# Tuning an antibody Fv against a DUF3106 protein

The target is a DUF3106 domain-containing protein from Alteromonadales: MKIRFAFLSLFIVVRGAVAASELGPPEGVSEEDWKAYLNLKKDRKAMLKKRFENELRIAPPLPPWKKHPDHQSGSMFWRMGVGEEYLTDYFSVYLKYASDDELKAYKLKYPAPRGWQDWYKEN

The starting Fv, numbered sequentially along each chain: VH: EVQLQESGPGLVQPSQSLSITCTVSGFFLEDYAIHWVRQSPGKGLEWLGVIFTYGRPQYNAAFISRLSISKDNSKSQVFFKMNSLQTNDTAIYFCVRTDRENFIMEYWGQGTLVTVSA VL: DVLMTQTPLSLPVSLGDQASISCRSSQTLVDSDGDNYLEWYLQKPGQSPKLLIYKASNRFSGVPDRFSGSGSGTDFTLKISRVEAADLGVYYCFQLLYESYTFGGGTKLEIK

Predicted starting complex, target first:
Amino acid sequence: MKIRFAFLSLFIVVRGAVAASELGPPEGVSEEDWKAYLNLKKDRKAMLKKRFENELRIAPPLPPWKKHPDHQSGSMFWRMGVGEEYLTDYFSVYLKYASDDELKAYKLKYPAPRGWQDWYKEN
Amino acid sequence: EVQLQESGPGLVQPSQSLSITCTVSGFFLEDYAIHWVRQSPGKGLEWLGVIFTYGRPQYNAAFISRLSISKDNSKSQVFFKMNSLQTNDTAIYFCVRTDRENFIMEYWGQGTLVTVSA
Amino acid sequence: DVLMTQTPLSLPVSLGDQASISCRSSQTLVDSDGDNYLEWYLQKPGQSPKLLIYKASNRFSGVPDRFSGSGSGTDFTLKISRVEAADLGVYYCFQLLYESYTFGGGTKLEIK
Repeated sequence: MKIRFAFLSLFIVVRGAVAASELGPPEGVSEEDWKAYLNLKKDRKAMLKKRFENELRIAPPLPPWKKHPDHQSGSMFWRMGVGEEYLTDYFSVYLKYASDDELKAYKLKYPAPRGWQDWYKEN
Repeated sequence: EVQLQESGPGLVQPSQSLSITCTVSGFFLEDYAIHWVRQSPGKGLEWLGVIFTYGRPQYNAAFISRLSISKDNSKSQVFFKMNSLQTNDTAIYFCVRTDRENFIMEYWGQGTLVTVSA
Repeated sequence: DVLMTQTPLSLPVSLGDQASISCRSSQTLVDSDGDNYLEWYLQKPGQSPKLLIYKASNRFSGVPDRFSGSGSGTDFTLKISRVEAADLGVYYCFQLLYESYTFGGGTKLEIK
């Protein structure tokens, strides 16, 4: 099993869980480790959906430029650690699961500054 | 054990598009950001862009109008597409894995030569 | 964009010499966290670049202690206290603070 990021001592890998089951393990990874990986992805996906339903829908997260205004979109803060976690586990989750009406209101309340505008284009 | 391998067309005509696939092994793609870097005799090393763990790319401003980076975590593949190639886009193209701790370009693919010739 | 200027472009040495390579950026590389986002890479002939130094002064795992990085803000230096044959190649500095990351032009370390 590959060494994972310190804040994620757990293997936090959710994206593509359904599609990943269509492929065998990457070269150099055992079948047993691959199965454990797929289970962790499934469990994490479920956890993030529950976070949206129980927390983020009720109290929408501040967008990155409000939560950490002293860190530009290209800064190292967002590429690892707590900044990366905020993007993957909070902001992206809200953008993914919020309804069209919720997103419309959210985007109106929090206009994206330069460097963040592309985040709104895919949702 | 960690490996990245670029697969590209070799030869491209001017004004055509370039597509390169980076296939990774020995790690889970969704856990690491992947950079694209090229090397040419005239310009040395040039950073082209990165795709983050959360699936968003960031591009070198000089390439943003013609470059697209995407990935499929389930296939362990990163996709590089650059439009409107010219002869000065002739280069060796690399995909590069970061580390998680310090965002370092730690593991480099072997590179794939792309020649743009009329 | 941040311009990265390396000097010299070519540095001829004898084995055992000390070598010093300069990298200057057109904008500060210090982030709000106080760290300098400047890296040094070595590319040997026929190989991919390999990381030597990150955050201006931290040696990457397995890099000999004869390599040292120093500097802050806009001026950075890589020193090799005693050049070995394995150290020959092209050295690049690299900044990753701003949205377009940029390499320096390279410094070729070669035998006199």

All structures and binding effects here are computed, and only experiments could confirm them.

## Round 1: VH Glu30→Gly/Arg100→Asn/Asn102→Lys

The starting Fv has no reliable modelled pose, so its contacts are unknown. Is VH Glu30→Gly/Arg100→Asn/Asn102→Lys, which rearranges charge in CDR-H1 and CDR-H3, an upgrade?

No, a predicted downgrade. No dependable pose emerges to explain why, and the starting Fv remains the parent sequence.

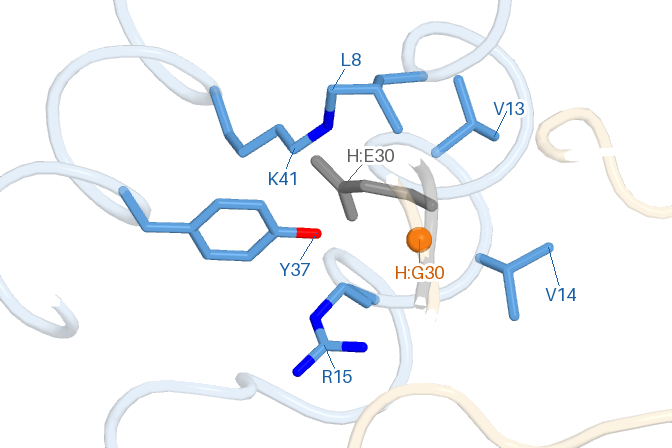
VH Glu30→Gly with target Tyr37 and Lys41; close-ups show the old side chain gray, the new one orange and target residues blue. Here and below, any dashes link polar atoms that lie close in one sampled model; a bond that most other predictions lack is treated as absent in the text.

## Round 2: VL Ser32→Gly

True or false: VL Ser32→Gly, which removes a CDR-L1 side chain with no known partner, strengthens binding.

False; predicted binding is essentially unchanged. The pose is still uncertain, and serine stays.

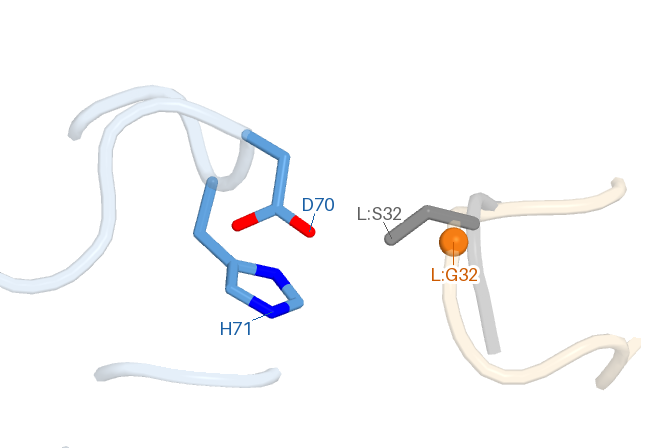
VL Ser32→Gly with target Asp70 and His71.

## Round 3: VH Arg56→Gly

Is VH Arg56→Gly, which strips a long, positive side chain from CDR-H2, deleterious to binding?

Yes, it is predicted to be deleterious. Arginine seems useful and stays, though neither model can reliably show what it touches.

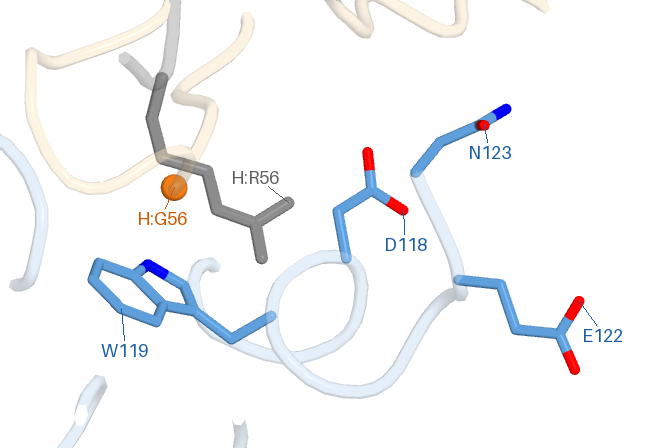
VH Arg56→Gly with target Asp118, Trp119 and Glu122.

## Round 4: VH Arg100→Leu/Phe103→Tyr

VH Arg100→Leu/Phe103→Tyr removes a charge from CDR-H3 and adds a hydroxyl. Should you expect it to leave binding intact, or change it?

Expect a change for the worse. With the pose unresolved, the cause is unclear, and both substitutions are dropped.

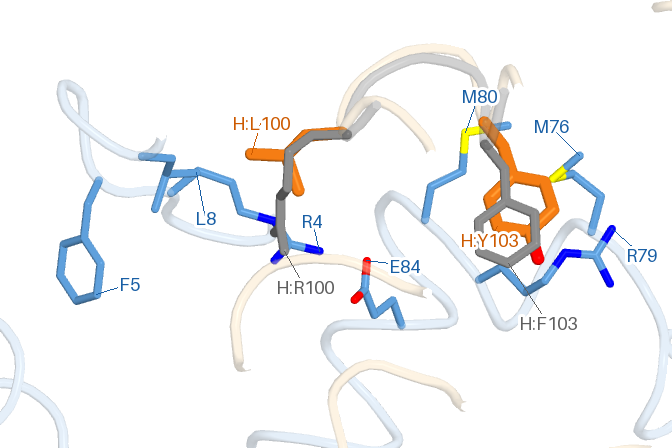
VH Arg100→Leu/Phe103→Tyr with target Met76, Arg79, Met80 and Glu84.

## Round 5: VH Asp31→Ser/Tyr54→His

Would VH Asp31→Ser/Tyr54→His, removing a CDR-H1 acid and shrinking a CDR-H2 ring, make binding worse or better?

Neither, by prediction. Contacts remain undefined, and the parent sequence stands.

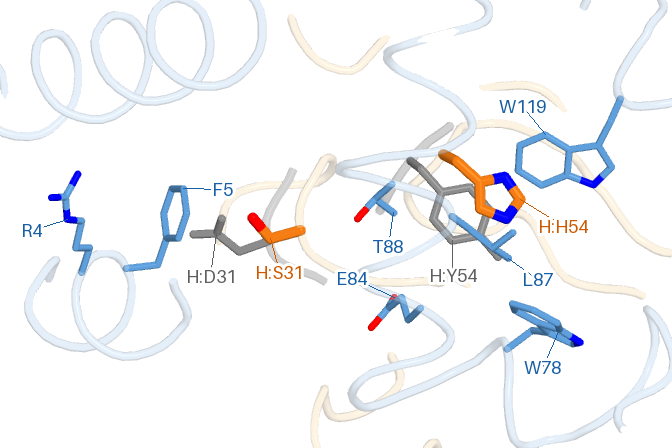
VH Asp31→Ser/Tyr54→His with target Glu84, Thr88 and Trp119.

## Round 6: VH Thr53→Asp

What is the expected affinity change for VH Thr53→Asp, which puts a negative charge into CDR-H2?

A predicted decrease. An acid may be unwelcome here, though there is no trustworthy pose to check. Threonine stays.

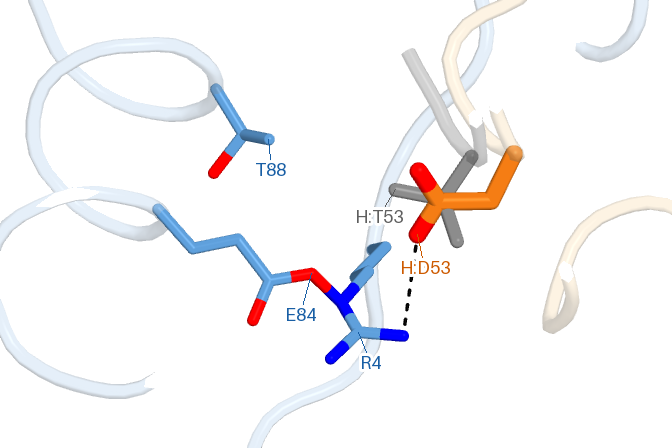
VH Thr53→Asp with target Arg4, Glu84 and Thr88.

## Round 7: VH Glu30→Asp and VL Asp31→Leu/Tyr98→Gln

These positions lie in CDR-H1, CDR-L1 and CDR-L3, with no established contacts. Is VH Glu30→Asp with VL Asp31→Leu/Tyr98→Gln an upgrade?

Yes, a large predicted upgrade, and it becomes the parent sequence. The Fv now has a well-defined pose. VH Asp30 forms a salt bridge with target Lys41 and lies against target Tyr37, hydrogen-bonding to it. VL Leu31 nestles against target Met76 and Phe77, and VL Gln98 meets target Gly74.

Leucine plausibly suits that greasy patch better than aspartate, whose charge is costly to bury. The substitutions arrive together, however, so none earns sole credit.

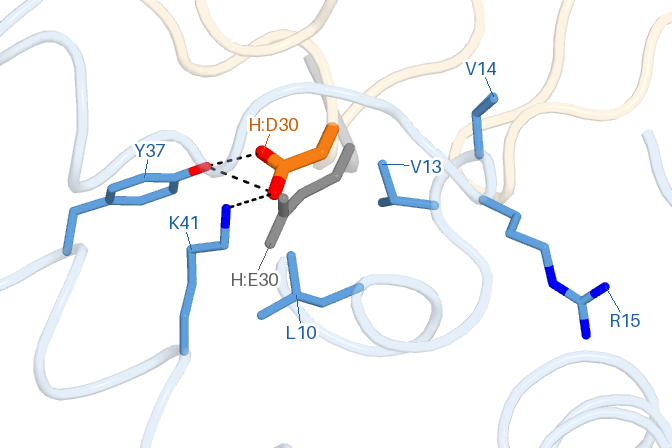
VH Glu30→Asp with target Tyr37 and Lys41.

## Round 8: VH Glu101→Tyr/Phe103→Leu and VL Tyr101→Asn

VH Phe103 rests against target Met76, Arg79 and Met80. VH Glu101 grazes target Met80, and VL Tyr101 brushes target Met76 and Arg79. True or false: VH Glu101→Tyr/Phe103→Leu with VL Tyr101→Asn strengthens binding.

False; predicted binding gets much weaker, and the pose becomes uncertain. Losing the aromatic rings around target Met76 and Arg79 is a likely cause. The parent sequence stands.

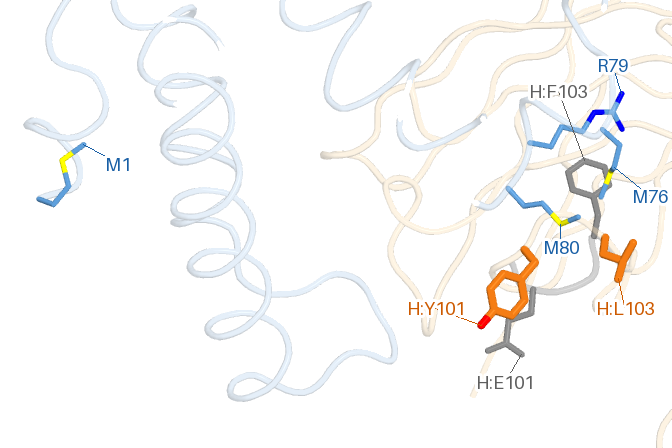
VH Glu101→Tyr/Phe103→Leu with target Met76, Arg79 and Met80.

## Round 9: VH Asn102→Ile and VL Ser32→Gly

VH Asn102 only skims target Met80, as VL Ser32 does target His71. Is VH Asn102→Ile with VL Ser32→Gly deleterious?

Yes, severely so in the prediction, and the pair is discarded. No reliable pose survives, which such light contacts do not explain. The glycine alone is neutral in round 2, so suspicion falls on the isoleucine, though that comparison uses a different parent sequence.

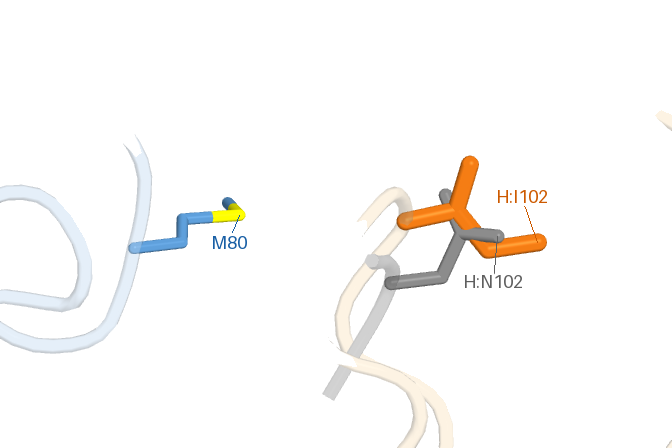
VH Asn102→Ile with target Met80.

## Round 10: VH Phe28→Leu and VL Leu97→Asn

VH Phe28, in CDR-H1, sits against target Val29, Trp34 and Tyr37. VL Leu97, in CDR-L3, shares a backbone hydrogen bond with target Met76. Should you expect VH Phe28→Leu with VL Leu97→Asn to leave binding intact, or change it?

Expect a change, much for the worse. The Fv can no longer be placed with confidence, and neither substitution is kept. Leucine may fit the aromatic patch poorly, or asparagine may unsettle the loop that presents the backbone bond.

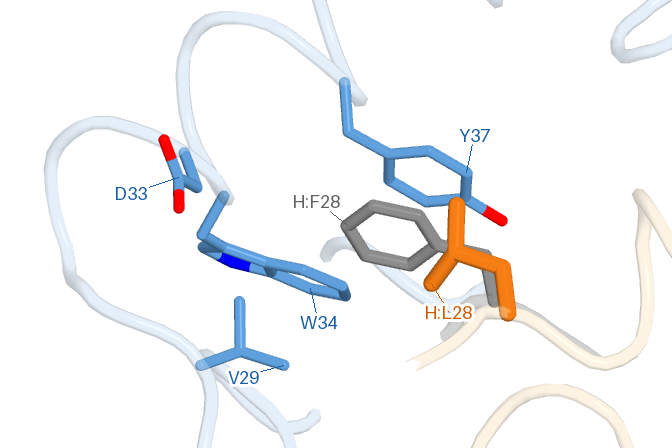
VH Phe28→Leu, overlaid on the parent's pose, with target Val29, Trp34 and Tyr37.

## Round 11: VH Phe28→Ile and VL Leu96→Ile

VH Phe28 still covers that patch, while VL Leu96 in CDR-L3 contacts target Met76. Hypothetically, would VH Phe28→Ile with VL Leu96→Ile make binding worse or better?

Far better, as modelled, and this becomes the parent sequence. Both isoleucines keep their predecessors' partners, and VH Asp31 now settles against target Tyr37. The gain may come from shape, since isoleucine branches close to the backbone and could seat either loop more snugly. The two contributions cannot be separated.

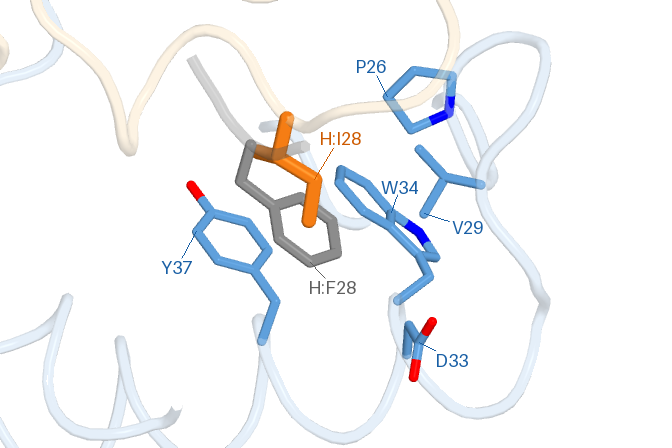
VH Phe28→Ile with target Val29, Trp34 and Tyr37.

## Round 12: VH Thr53→Tyr and VL Leu97→Phe/Glu99→Thr

VH Thr53 has no steady partner. VL Leu97 and Glu99 bond backbone to backbone with target Met76 and Gly74, respectively, and the glutamate forms a salt bridge with target Arg79. What is the expected affinity change for VH Thr53→Tyr with VL Leu97→Phe/Glu99→Thr?

None to speak of is predicted, so the parent sequence stands. VH Tyr53 contacts target Phe11 and hydrogen-bonds to target Glu84, which also pairs with VH Arg100. VH Gln58 bonds to the backbone of target Ser73. Both VL backbone bonds persist, but the bridge to target Arg79 is gone, so gains and losses may cancel.

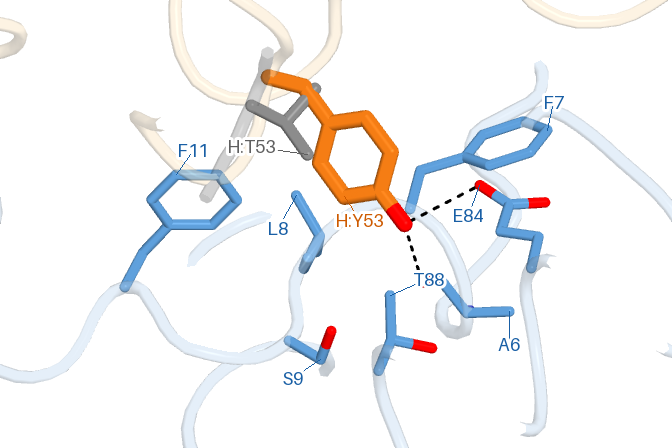
VH Thr53→Tyr with target Phe11, Glu84 and Thr88.

## Round 13: VH Arg100→Thr/Phe103→Glu and VL Tyr101→His

VH Arg100 has no stable contact, VH Phe103 presses against target Met76, Arg79 and Met80, and VL Tyr101 grazes target Gly74 and Arg79. Is VH Arg100→Thr/Phe103→Glu with VL Tyr101→His an upgrade?

No, a large predicted downgrade, and it is dropped. The pose shifts: VL His101 hydrogen-bonds to target Arg79, VH Gln58 meets target Gly74, and VH Thr100 brushes target Lys2. However, VH Glu103 retains only target Met80, while VL Leu31 loses target Met76, VL Gln98 loses target Gly74, and VH Asp31 loses target Tyr37. Placing a charge beside the methionines probably costs more than the new contacts return.

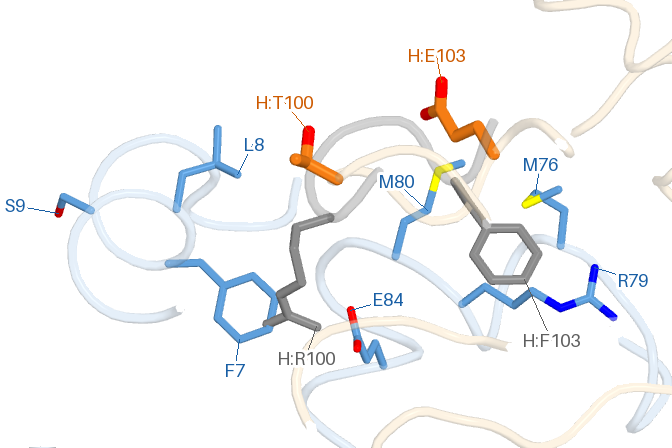
VH Arg100→Thr/Phe103→Glu with target Met76, Arg79, Met80 and Glu84.

## Round 14: VH Tyr54→Glu/Arg100→Lys

VH Tyr54 leans on target Thr88 and Trp119, while VH Arg100 remains unengaged. True or false: VH Tyr54→Glu/Arg100→Lys strengthens binding.

False; computed binding is essentially unchanged, and the parent sequence stays. Neither new residue finds a steady partner, and VH Arg56 loses its hydrogen bond to the backbone of target Asp118. The lost contacts may matter less than they appear to.

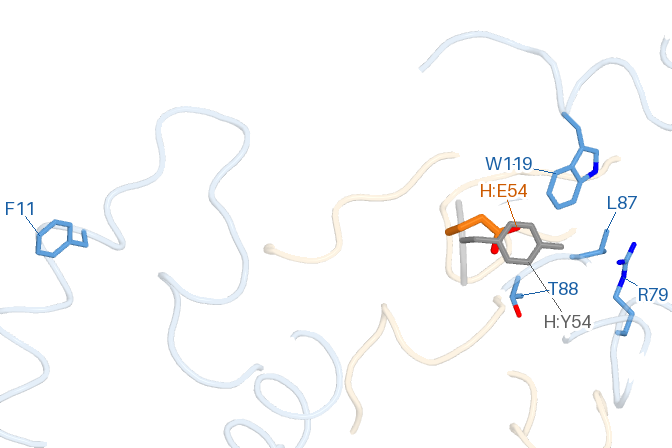
VH Tyr54→Glu with target Thr88 and Trp119.

## Round 15: VH Ile28→Gln/Arg100→Phe

VH Ile28 lies against target Val29, Trp34 and Tyr37, whereas VH Arg100 holds nothing consistently. Is VH Ile28→Gln/Arg100→Phe deleterious?

Yes, it is predicted to be strongly deleterious and is not kept. The pose loses definition, plausibly because polar glutamine suits the hydrophobic patch badly, though the phenylalanine could contribute.

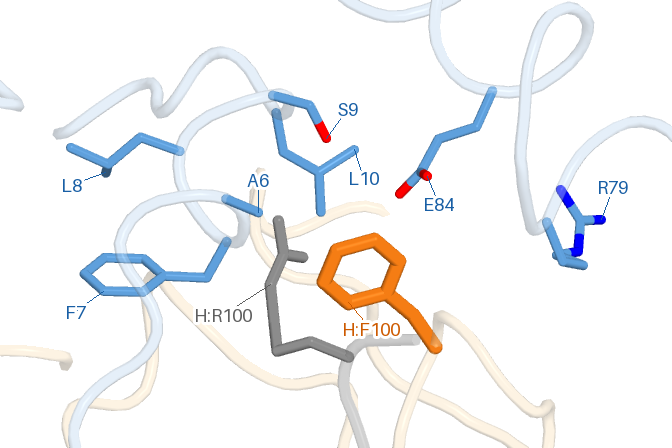
VH Arg100→Phe, overlaid on the parent's pose, with target Phe7, Arg79 and Glu84.

## Round 16: VH Thr53→Tyr

VH Thr53 still makes no lasting contact. Should you expect VH Thr53→Tyr alone to leave binding intact, or change it?

Expect a change for the better; tyrosine joins the parent sequence. It only lightly touches target Glu84 and Thr88, and VH Phe103 loses target Met80, so contacts do not readily explain the gain. A neutral ring may suit this spot near a glutamate better than round 6's aspartate. The result also suggests that round 12's VL substitutions offset a useful tyrosine.

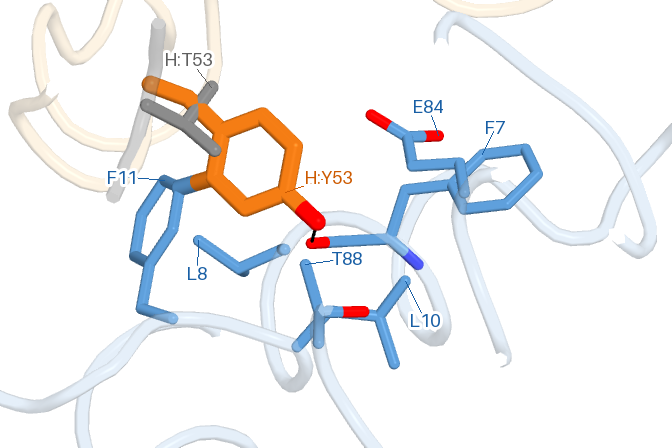
VH Thr53→Tyr with target Phe11, Glu84 and Thr88.

## Round 17: VH Arg100→Trp

VH Arg100 now just reaches target Glu84. Would VH Arg100→Trp make binding worse or better?

Neither, according to the prediction, so arginine stays. Tryptophan finds no steady partner, although VH Phe103 regains target Met80. Tolerance of so large a ring points to the glutamine as the likelier problem in round 15.

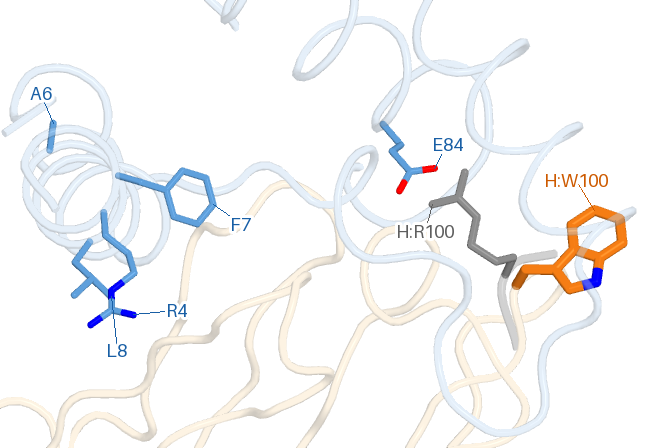
VH Arg100→Trp with target Phe7, Leu8 and Glu84.

## What this target wants from a binder

The best design comes from round 16 and is predicted to bind far better than the start. It carries VH Phe28→Ile/Glu30→Asp/Thr53→Tyr and VL Asp31→Leu/Leu96→Ile/Tyr98→Gln: VH: EVQLQESGPGLVQPSQSLSITCTVSGFILDDYAIHWVRQSPGKGLEWLGVIFYYGRPQYNAAFISRLSISKDNSKSQVFFKMNSLQTNDTAIYFCVRTDRENFIMEYWGQGTLVTVSA VL: DVLMTQTPLSLPVSLGDQASISCRSSQTLVLSDGDNYLEWYLQKPGQSPKLLIYKASNRFSGVPDRFSGSGSGTDFTLKISRVEAADLGVYYCFQILQESYTFGGGTKLEIK

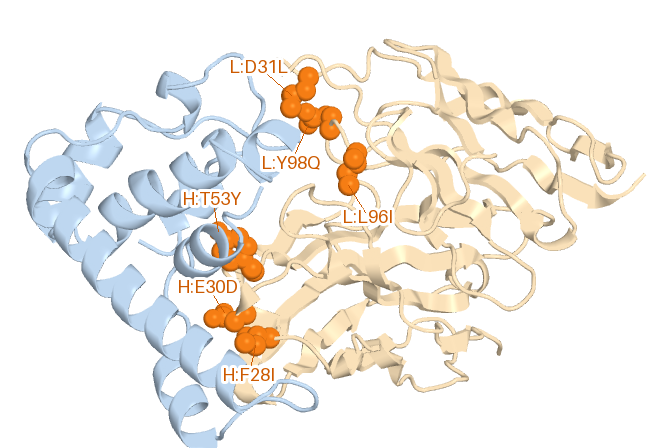
The final complex, with the target pale blue, the binder pale orange and substituted side chains as orange spheres.

The predictions favor hydrophobic side chains around target Met76, Phe77 and Met80, supplied by VL Leu31, Tyr37 and Ile96 and by VH Phe103. Alongside, VL Leu97 and Glu99 pair with the target backbone, VL Gln98 hydrogen-bonds to target Gln72 and Ser75, and the acid of VL Glu99 meets target Arg79.

At a second patch, they favor VH Ile28 against target Val29, Trp34 and Tyr37, with a short acid at VH position 30 engaging target Tyr37 and Lys41. In CDR-H2, they favor VH Tyr53 and VH Arg56, the latter lying on target Trp119 and forming a salt bridge with target Glu122. VH positions 54 and 100 appear more forgiving.

They argue against aspartate at VH position 53 and glycine at VH position 56. Less certainly, because the evidence comes from combined substitutions, they disfavor a polar residue at VH position 28 or VL position 97, and replacing VH Asn102 or Phe103.